The target is a DUF4189 domain-containing protein from Mesorhizobium, possibly just one domain of it. Its binding site is made mostly of loops, where hydrophobic side chains mix with charged ones. The structures and binding outcomes here are all computer predictions, with nothing measured in an assay.

Target sequence: MLCGVNNGFAENLSGKVGDKRYPVQFPMGEKDQCAKTYKQYIAVNNHAAYAQTAIAFPVEAFFCAGAVGSTKVEAEKEALKRCRSLFKRYKMTVAKNCQIYASK

Starting design, an 85-residue minibinder: QLDLSPENAIAVFYIFKASAITTAIGNGDDEKIEKYREITKEMKEVVKKDPNDKEGMKKVFAKAYKESSDEMNDKTAEFFEAFLQ

Backbone model:
């Protein structure tokens, strides 16, 4: 890590919720796989985003993904890409397609 | 205190199975993904035939409980156990 040793650091984003666009709730609480993905988003010290499909019923699955990026916008693009790739791979019924729920 | 109505049972079932399938996807467990999809399809068929068929739902609940109870939070496990009585 070059830039942080004896100079100032970029803002530490670890633990930050960032810009929440939609409420983030998980039906199985901490056992929910998407809750684990969201927790990783909160923990990471980088520009990051969290995407998921809507919690609505009936559906087959809740897709979600996190990503980091050089900027908040790049993280958002990557999180959407990852979340949407799960739909293409498994072709399961979801409520609303992947949207950004939080980013920092 | 538990709402054991058919409507609530359907909601609890779908919420849980969607979370369980998502976990199986995250683990790369194709056998669980397919098994859980089959169980969800069975519930869809029960509800399509009769959305008030508690006995048909109990059979599907039993399969889901047997296959995935370790993935339930306490509230969901309590509901499943009560509904299966």
């Amino acid at each position: 890590m070059l830039c942080g040793v004896n100079n100032g650091f970029a803002e530490n984003l670890s633990g930050k919720v960032g810009d929440k666009r939609y409420p983030v709730q998980f039906p199985m609480g901490e056992k929910d796989q998407c809750a684990k993905t969201y927790k990783q988003y909160i923990a990471v010290n980088n520009h990051a985003a969290y995407a998921q499909t809507a919690i609505a019923f009936p559906v087959e699955a809740f897709f979600c993904a996190g990503a980091v990026g050089s900027t908040k916008v790049e993280a958002e693009k990557e999180a959407l890409k990852r979340c949407r790739s799960l739909f293409k791979r498994y072709k399961m019924t979801v409520a609303k397609n992947c949207q950004i729920y939080a980013s920092k | 205190q538990l709402d054991l109505s058919p409507e609530n049972a359907i909601a609890v079932f779908y919420i849980f199975k969607a979370s369980a399938i998502t976990t199986a996807i995250g683990n790369g467990d194709d056998e669980k993904i397919e098994k859980y999809r089959e169980i969800t399809k069975e519930m869809k068929e029960v509800v399509k035939k009769d959305p008030n068929d508690k006995e048909g739902m109990k059979k599907v609940f039993a399969k889901a409980y047997k296959e995935s109870s370790d993935e339930m939070n306490d509230k969901t496990a309590e509901f499943f156990e009560a509904f299966l009585q």

The binder lays its first helix across the site, supported by its second helix and a stretch around a later loop. Each variant is built from the current lead, the best design so far, and compared with it.

Q: The binder's loop residue N73 rests against the target's M28. What does N73→S do?

A: The variant is expected to be a much weaker binder, and the model cannot place it reliably. Serine may be too short to fill asparagine's role.

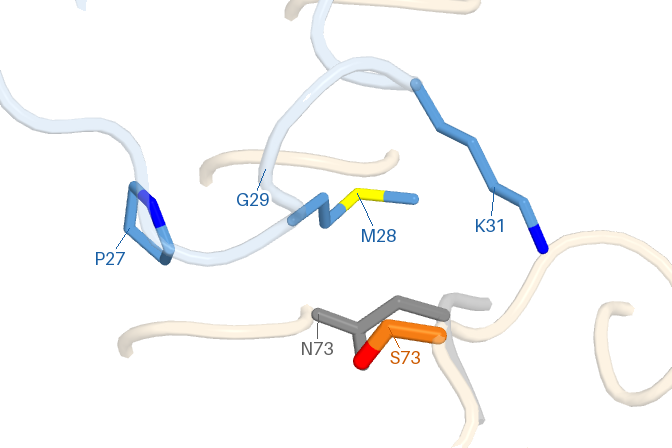
N73→S near target P27, M28 and K31, with the old side chain gray, the new one orange and target residues blue. Each close-up shows one of several predicted models, with close polar atoms joined by dashes; the text follows the consensus of the predictions, so the two can differ.

Q: I15, in the binder's first helix, touches target P27 and F57. How does I15→Y fare?

A: It is computed to be favorable and becomes the current lead. Tyrosine keeps both contacts, reaches target I55 and A56, and hydrogen-bonds to the F57 backbone, while binder I10 also meets F57. The larger ring probably covers this hydrophobic loop more fully.

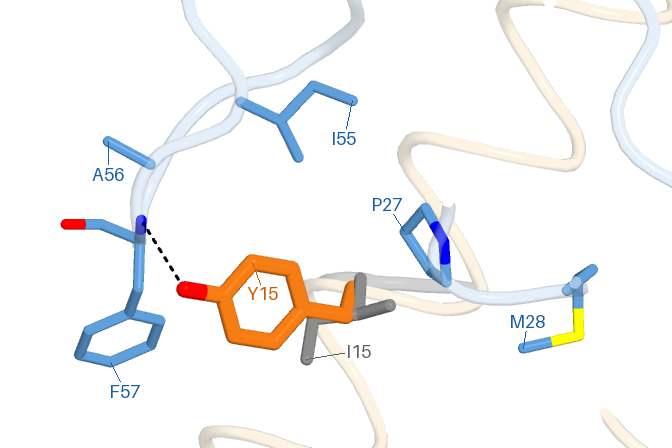
I15→Y with target P27, I55, A56 and F57.

Q: In the same helix, K17 grazes target E60, and I21 lies against target A61 and M92. What about K17→S with I21→R?

A: The pair is computed to be strongly unfavorable, leaving no trustworthy bound structure. A charge on that hydrophobic patch could be costly, but neither mutation is tested alone.

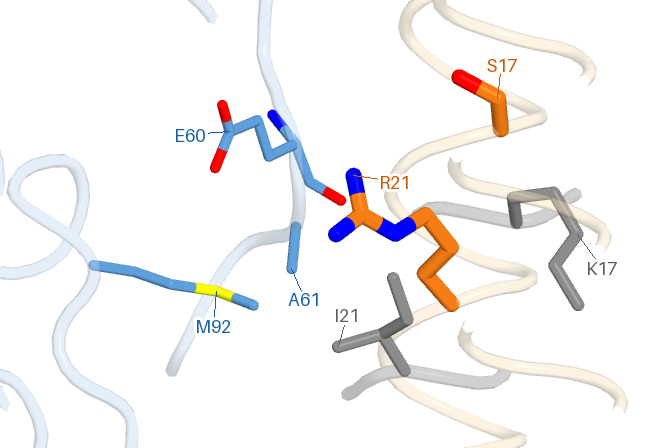
K17→S and I21→R with target E60, A61 and M92.

Q: Binder S19 hydrogen-bonds to target D32 and touches F62, while binder I25, farther along the first helix, meets target F63, Y90 and M92. What follows from S19→Y with I25→Y?

A: A far weaker binder is expected, with its placement uncertain. Either large ring might crowd the interface.

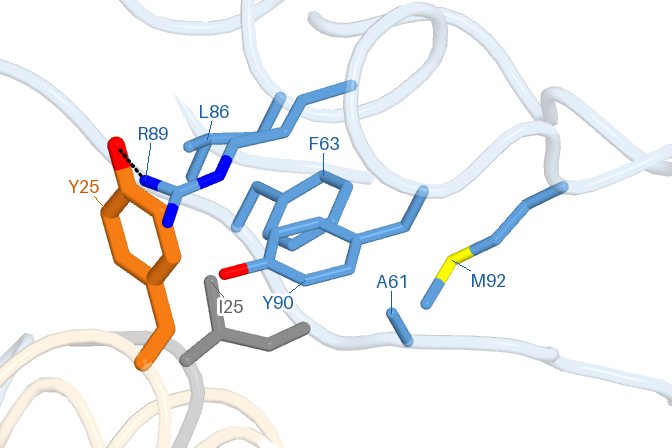
I25→Y with target F63, Y90 and M92.

Q: How does I25→D alone play out against the target's F63, Y90 and M92?

A: This is computed to be highly unfavorable, and no dependable complex emerges. Aspartate probably pays heavily for losing water among hydrophobic neighbors.

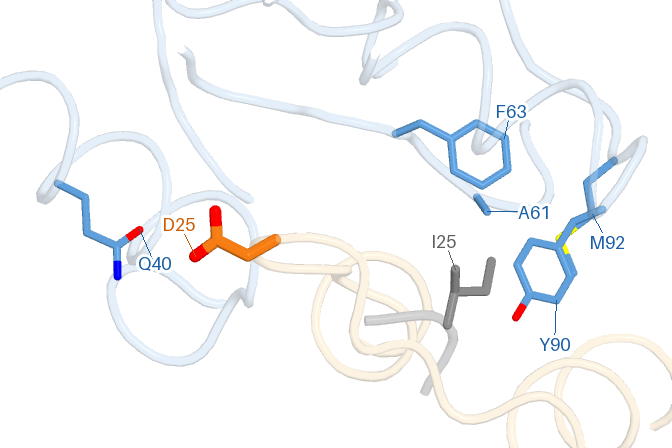
I25→D, laid onto the earlier design's pose, with target F63, Y90 and M92.

Q: Suppose I25→Y, at that same patch, comes with N73→V, where asparagine touches target M28. What then?

A: The variant is expected to be a much weaker binder, without a well-defined position on the target. Both ends of the interface change, so the cause remains open.

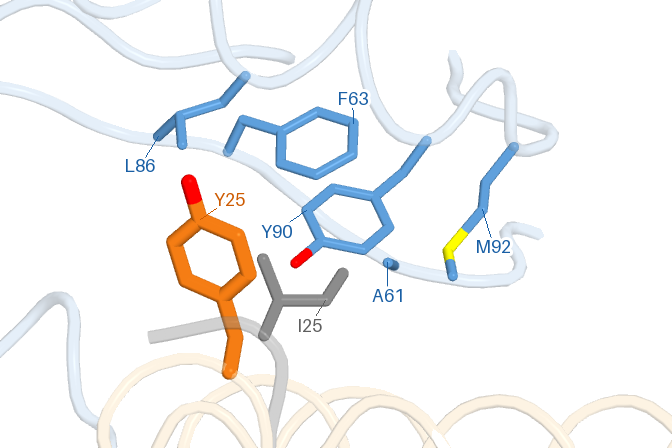
I25→Y, laid onto the earlier design's pose, with target F63, Y90 and M92.

Q: Binder Y14 contacts target F57 and P58, and Y15 covers P27 and I55 through F57, with its hydrogen bond to the backbone. What do Y14→L and Y15→F do together?

A: They are computed to be unfavorable. L14 keeps F57 but loses P58, and F15 adds F62 but lacks the hydroxyl for a hydrogen bond. Either loss could contribute.

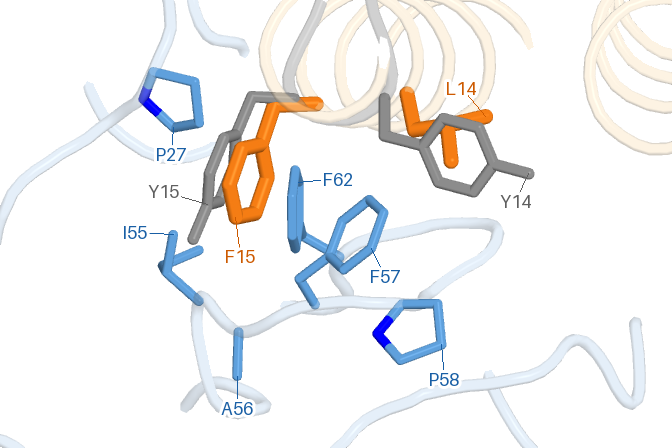
Y14→L and Y15→F with target P27, I55, F57, P58 and F62.

Q: A11, early in the binder's first helix, only brushes target F57, and S19 bonds to target D32. How about A11→L with S19→N?

A: A much weaker binder is expected. L11 settles against F57, but N19 touches D32 and F62 without the hydrogen bond. Binder Y15 trades its bond to F57 for one to D32, suggesting a shifted fit that neither mutation can be singled out for.

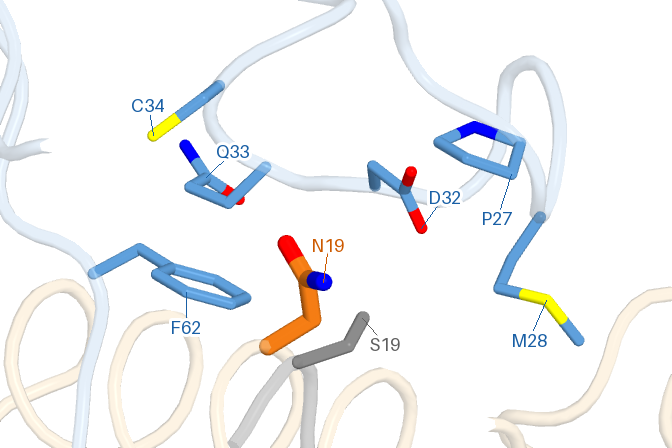
S19→N with target M28, D32 and F62.

Q: What happens with N73→M, where the binder's asparagine meets target M28?

A: The mutation is computed to be strongly unfavorable, and the binding arrangement becomes uncertain. Since both a shorter polar residue and a longer hydrophobic one fare badly, asparagine's particular shape may matter, perhaps by organizing the loop.

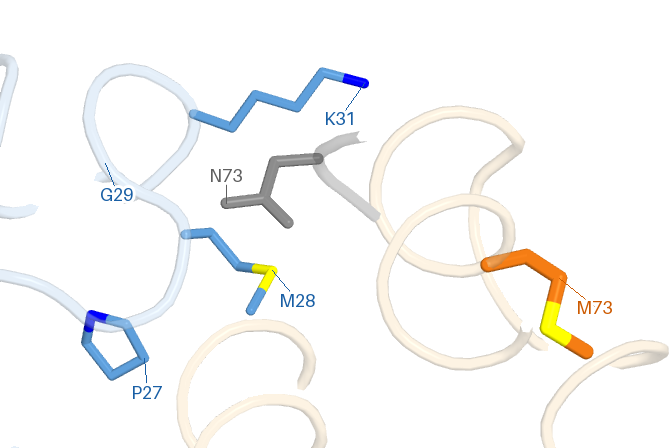
N73→M, laid onto the earlier design's pose, with target P27, M28 and K31.

Q: In that binder loop, E71 skims target M28 and K31, and the M72 backbone hydrogen-bonds to K31. What comes of E71→Q with M72→V?

A: This variant is expected to be a weaker binder. Q71 stays peripheral, and V72 touches M28 but loses the bond to K31. A shifted loop may be the cost, one not repaid by new bonds from binder K17 to the target backbone at V59 and E60.

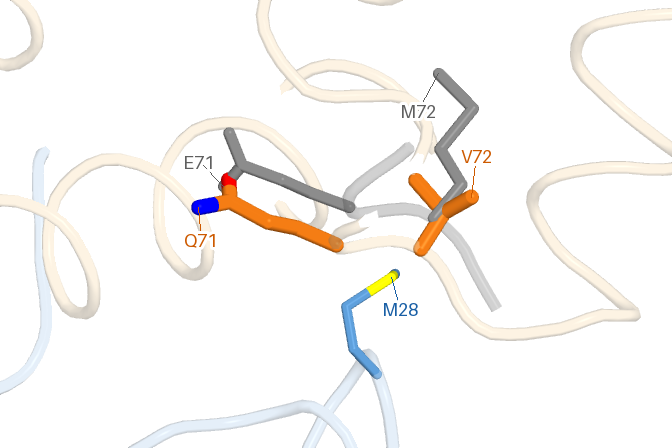
E71→Q and M72→V with target M28.

Q: What does S19→Y do alone, replacing the serine that bonds to target D32 and touches F62?

A: It is computed to be very unfavorable. Tyrosine reaches target M28, K31 and D32 and bonds to the K31 backbone, but the D32 hydrogen bond disappears, as does binder Y15's bond to F57. The bulky ring probably disturbs how the helix sits, despite its new contacts.

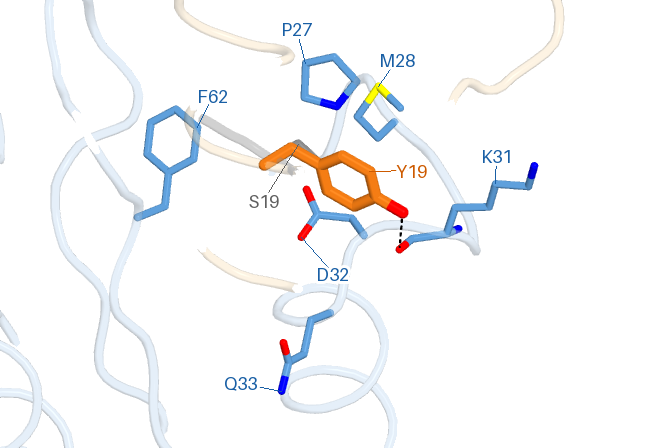
S19→Y with target M28, K31, D32 and F62.

Q: R37, in the binder's second helix, forms a salt bridge with target E60 and leans on M92. What if R37→I accompanies S19→R, at the position bonded to D32?

A: The expectation is a far weaker binder, with no reliable docking. Isoleucine cannot form the salt bridge, and arginine may be too large for position 19, though their effects are not separated.

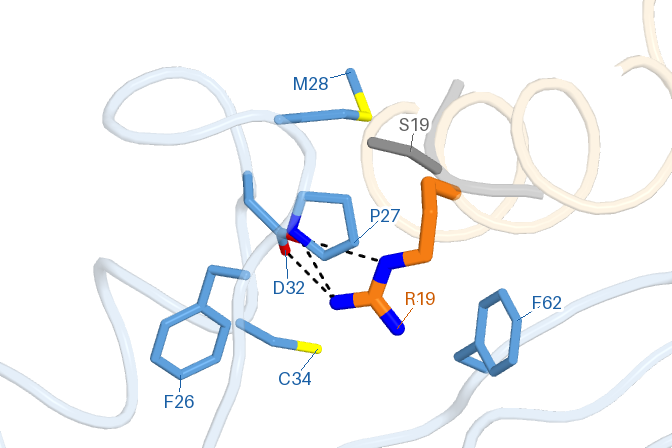
S19→R with target M28, D32 and F62.

Q: Binder A18 sits against target V59 and F62, next to S19 and its bond to D32. How do A18→Y and S19→N fare?

A: Together they are computed to be highly unfavorable, and the model settles on no convincing complex. Enlarging adjacent small residues may hold the helix off the target.

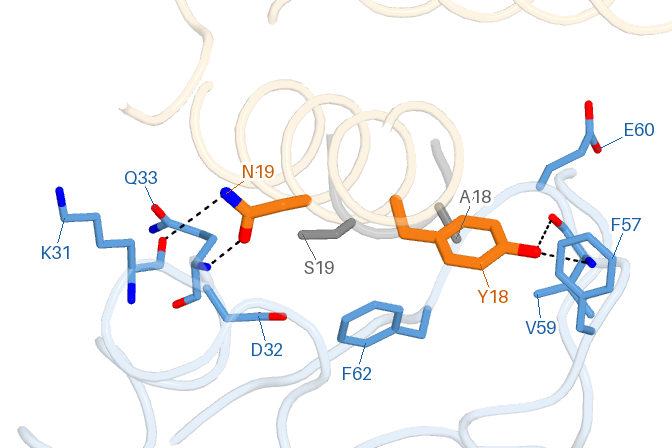
A18→Y and S19→N with target D32, V59 and F62.

Q: What about I25→N, where isoleucine meets the target's F63, Y90 and M92?

A: It is expected to make a much weaker binder. Asparagine keeps Y90 and M92 but loses F63, and binder Y15 lets go of A56 and F57. Alongside the aspartate result, this suggests the patch dislikes polar groups even when they are uncharged.

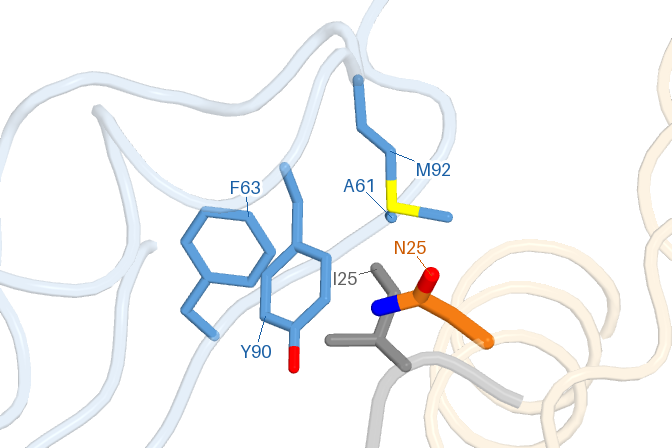
I25→N with target F63, Y90 and M92.

Q: G26, late in the binder's first helix, makes only faint contact with target Q33. What does G26→A change?

A: The variant is expected to be a stronger binder and is now the current lead. The added methyl rests on Q33, and alanine probably steadies the helix too. Binder A11 and A18 gain contact with F57 and A61, respectively. Y15's bond to F57 is lost, so that bond appears dispensable.

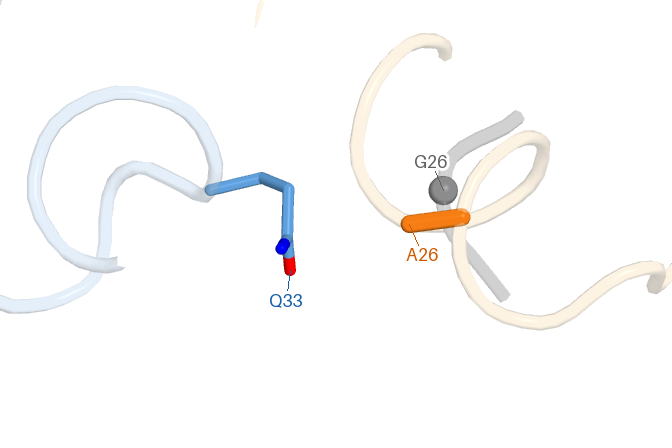
G26→A with target Q33.

Q: Binder A11 now lies against target F57, while K17 still grazes target E60. What results from A11→K with K17→M?

A: The pair is computed to be favorable, and both mutations join the current lead. K11 stays on F57, M17 hardly meets E60, and binder Y15 gains a hydrogen bond to the I55 backbone. Lysine's long chain may suit the aromatic ring, but the contacts do not reveal which mutation helps.

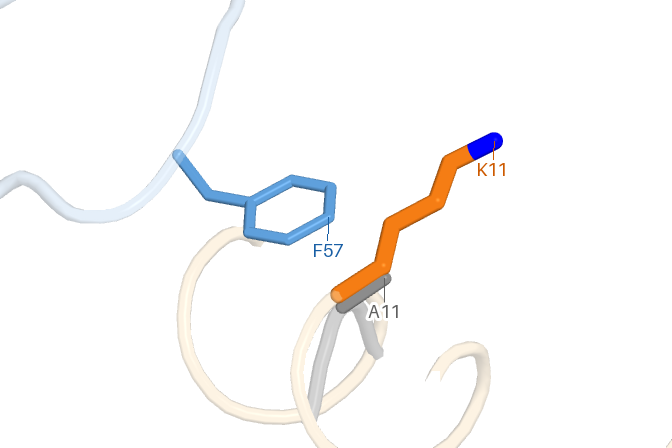
A11→K with target F57.

Q: Binder Y15 bonds to target I55 and touches P27, A56, F57 and F62, and I21 contacts target M92. How does Y15→F with I21→E turn out?

A: A much weaker binder is expected, and its placement is doubtful. Losing the hydroxyl could hurt, as could putting a charge beside M92.

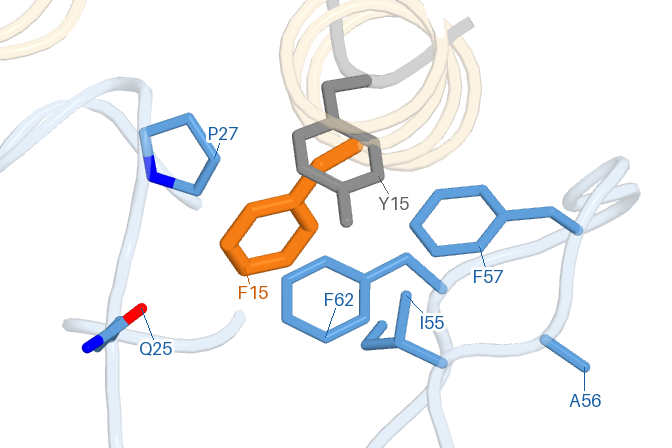
Y15→F with target P27, I55, F57 and F62.

Q: In the binder's second helix, I33 lightly brushes target Y90 and M92, and R37 pairs with E60 while touching M92. What do I33→V and R37→K do?

A: These conservative mutations are computed to be strongly unfavorable. V33 makes no lasting contact, and K37 keeps M92 but loses the salt bridge. Lysine may lack arginine's reach, though the smaller valine could also contribute.

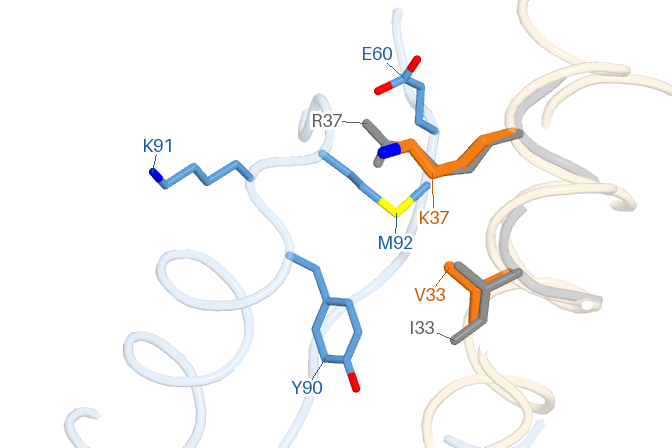
I33→V and R37→K with target E60, Y90 and M92.

Q: Binder Y15 spans target P27, I55 through F57 and F62, and A26 rests on target Q33. What is the effect of Y15→P with A26→G?

A: The variant is expected to be a far weaker binder. P15 retains only P27 and F57, and G26 leaves Q33. Proline and glycine both tend to destabilize helices, which probably compounds the lost contacts.

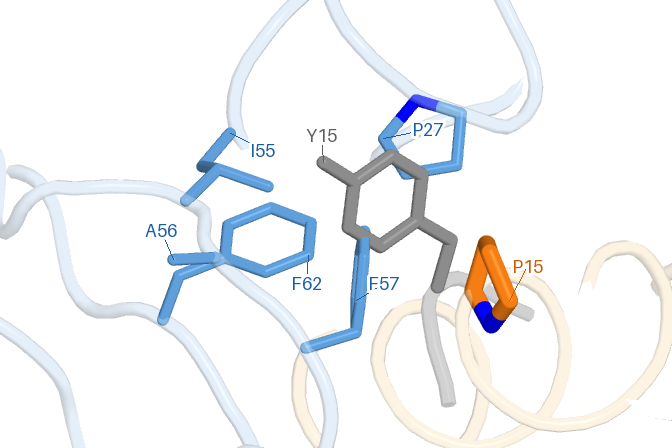
Y15→P with target P27, I55, A56, F57 and F62.

The best design overall carries A11→K, I15→Y, K17→M and G26→A. It is expected to be a much stronger binder than the starting design, and its interface is predicted with confidence.

Final sequence: QLDLSPENAIKVFYYFMASAITTAIANGDDEKIEKYREITKEMKEVVKKDPNDKEGMKKVFAKAYKESSDEMNDKTAEFFEAFLQ

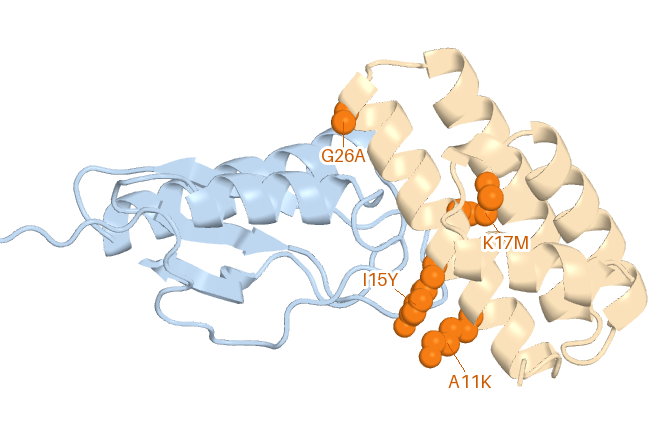
The final complex, with the target pale blue, the binder pale orange and the side chains that differ from the start as orange spheres.

The predictions favor a binder whose first helix covers the target's hydrophobic loops. Tyrosines at binder positions 14 and 15 meet the region around target F57, supported by I10 and K11. Small residues suit the middle of the helix: A18 against A61 and F62, S19 bonded to D32, T22 bonded to the F62 backbone, and A26 against Q33. Isoleucines at 21 and 25 suit the patch around target M92. At the edges, the predictions favor keeping binder R37 paired with E60, M72 bonded to K31, and N73 beside M28, which F16 and T76 also touch.

The clearest things to avoid are bulk at binder position 19, polar or charged residues at 25, replacement of N73, and glycine at 26. Charges at 21 and substitutions at 14, 18, 37 or 72 also look risky, although that evidence comes only from paired mutations.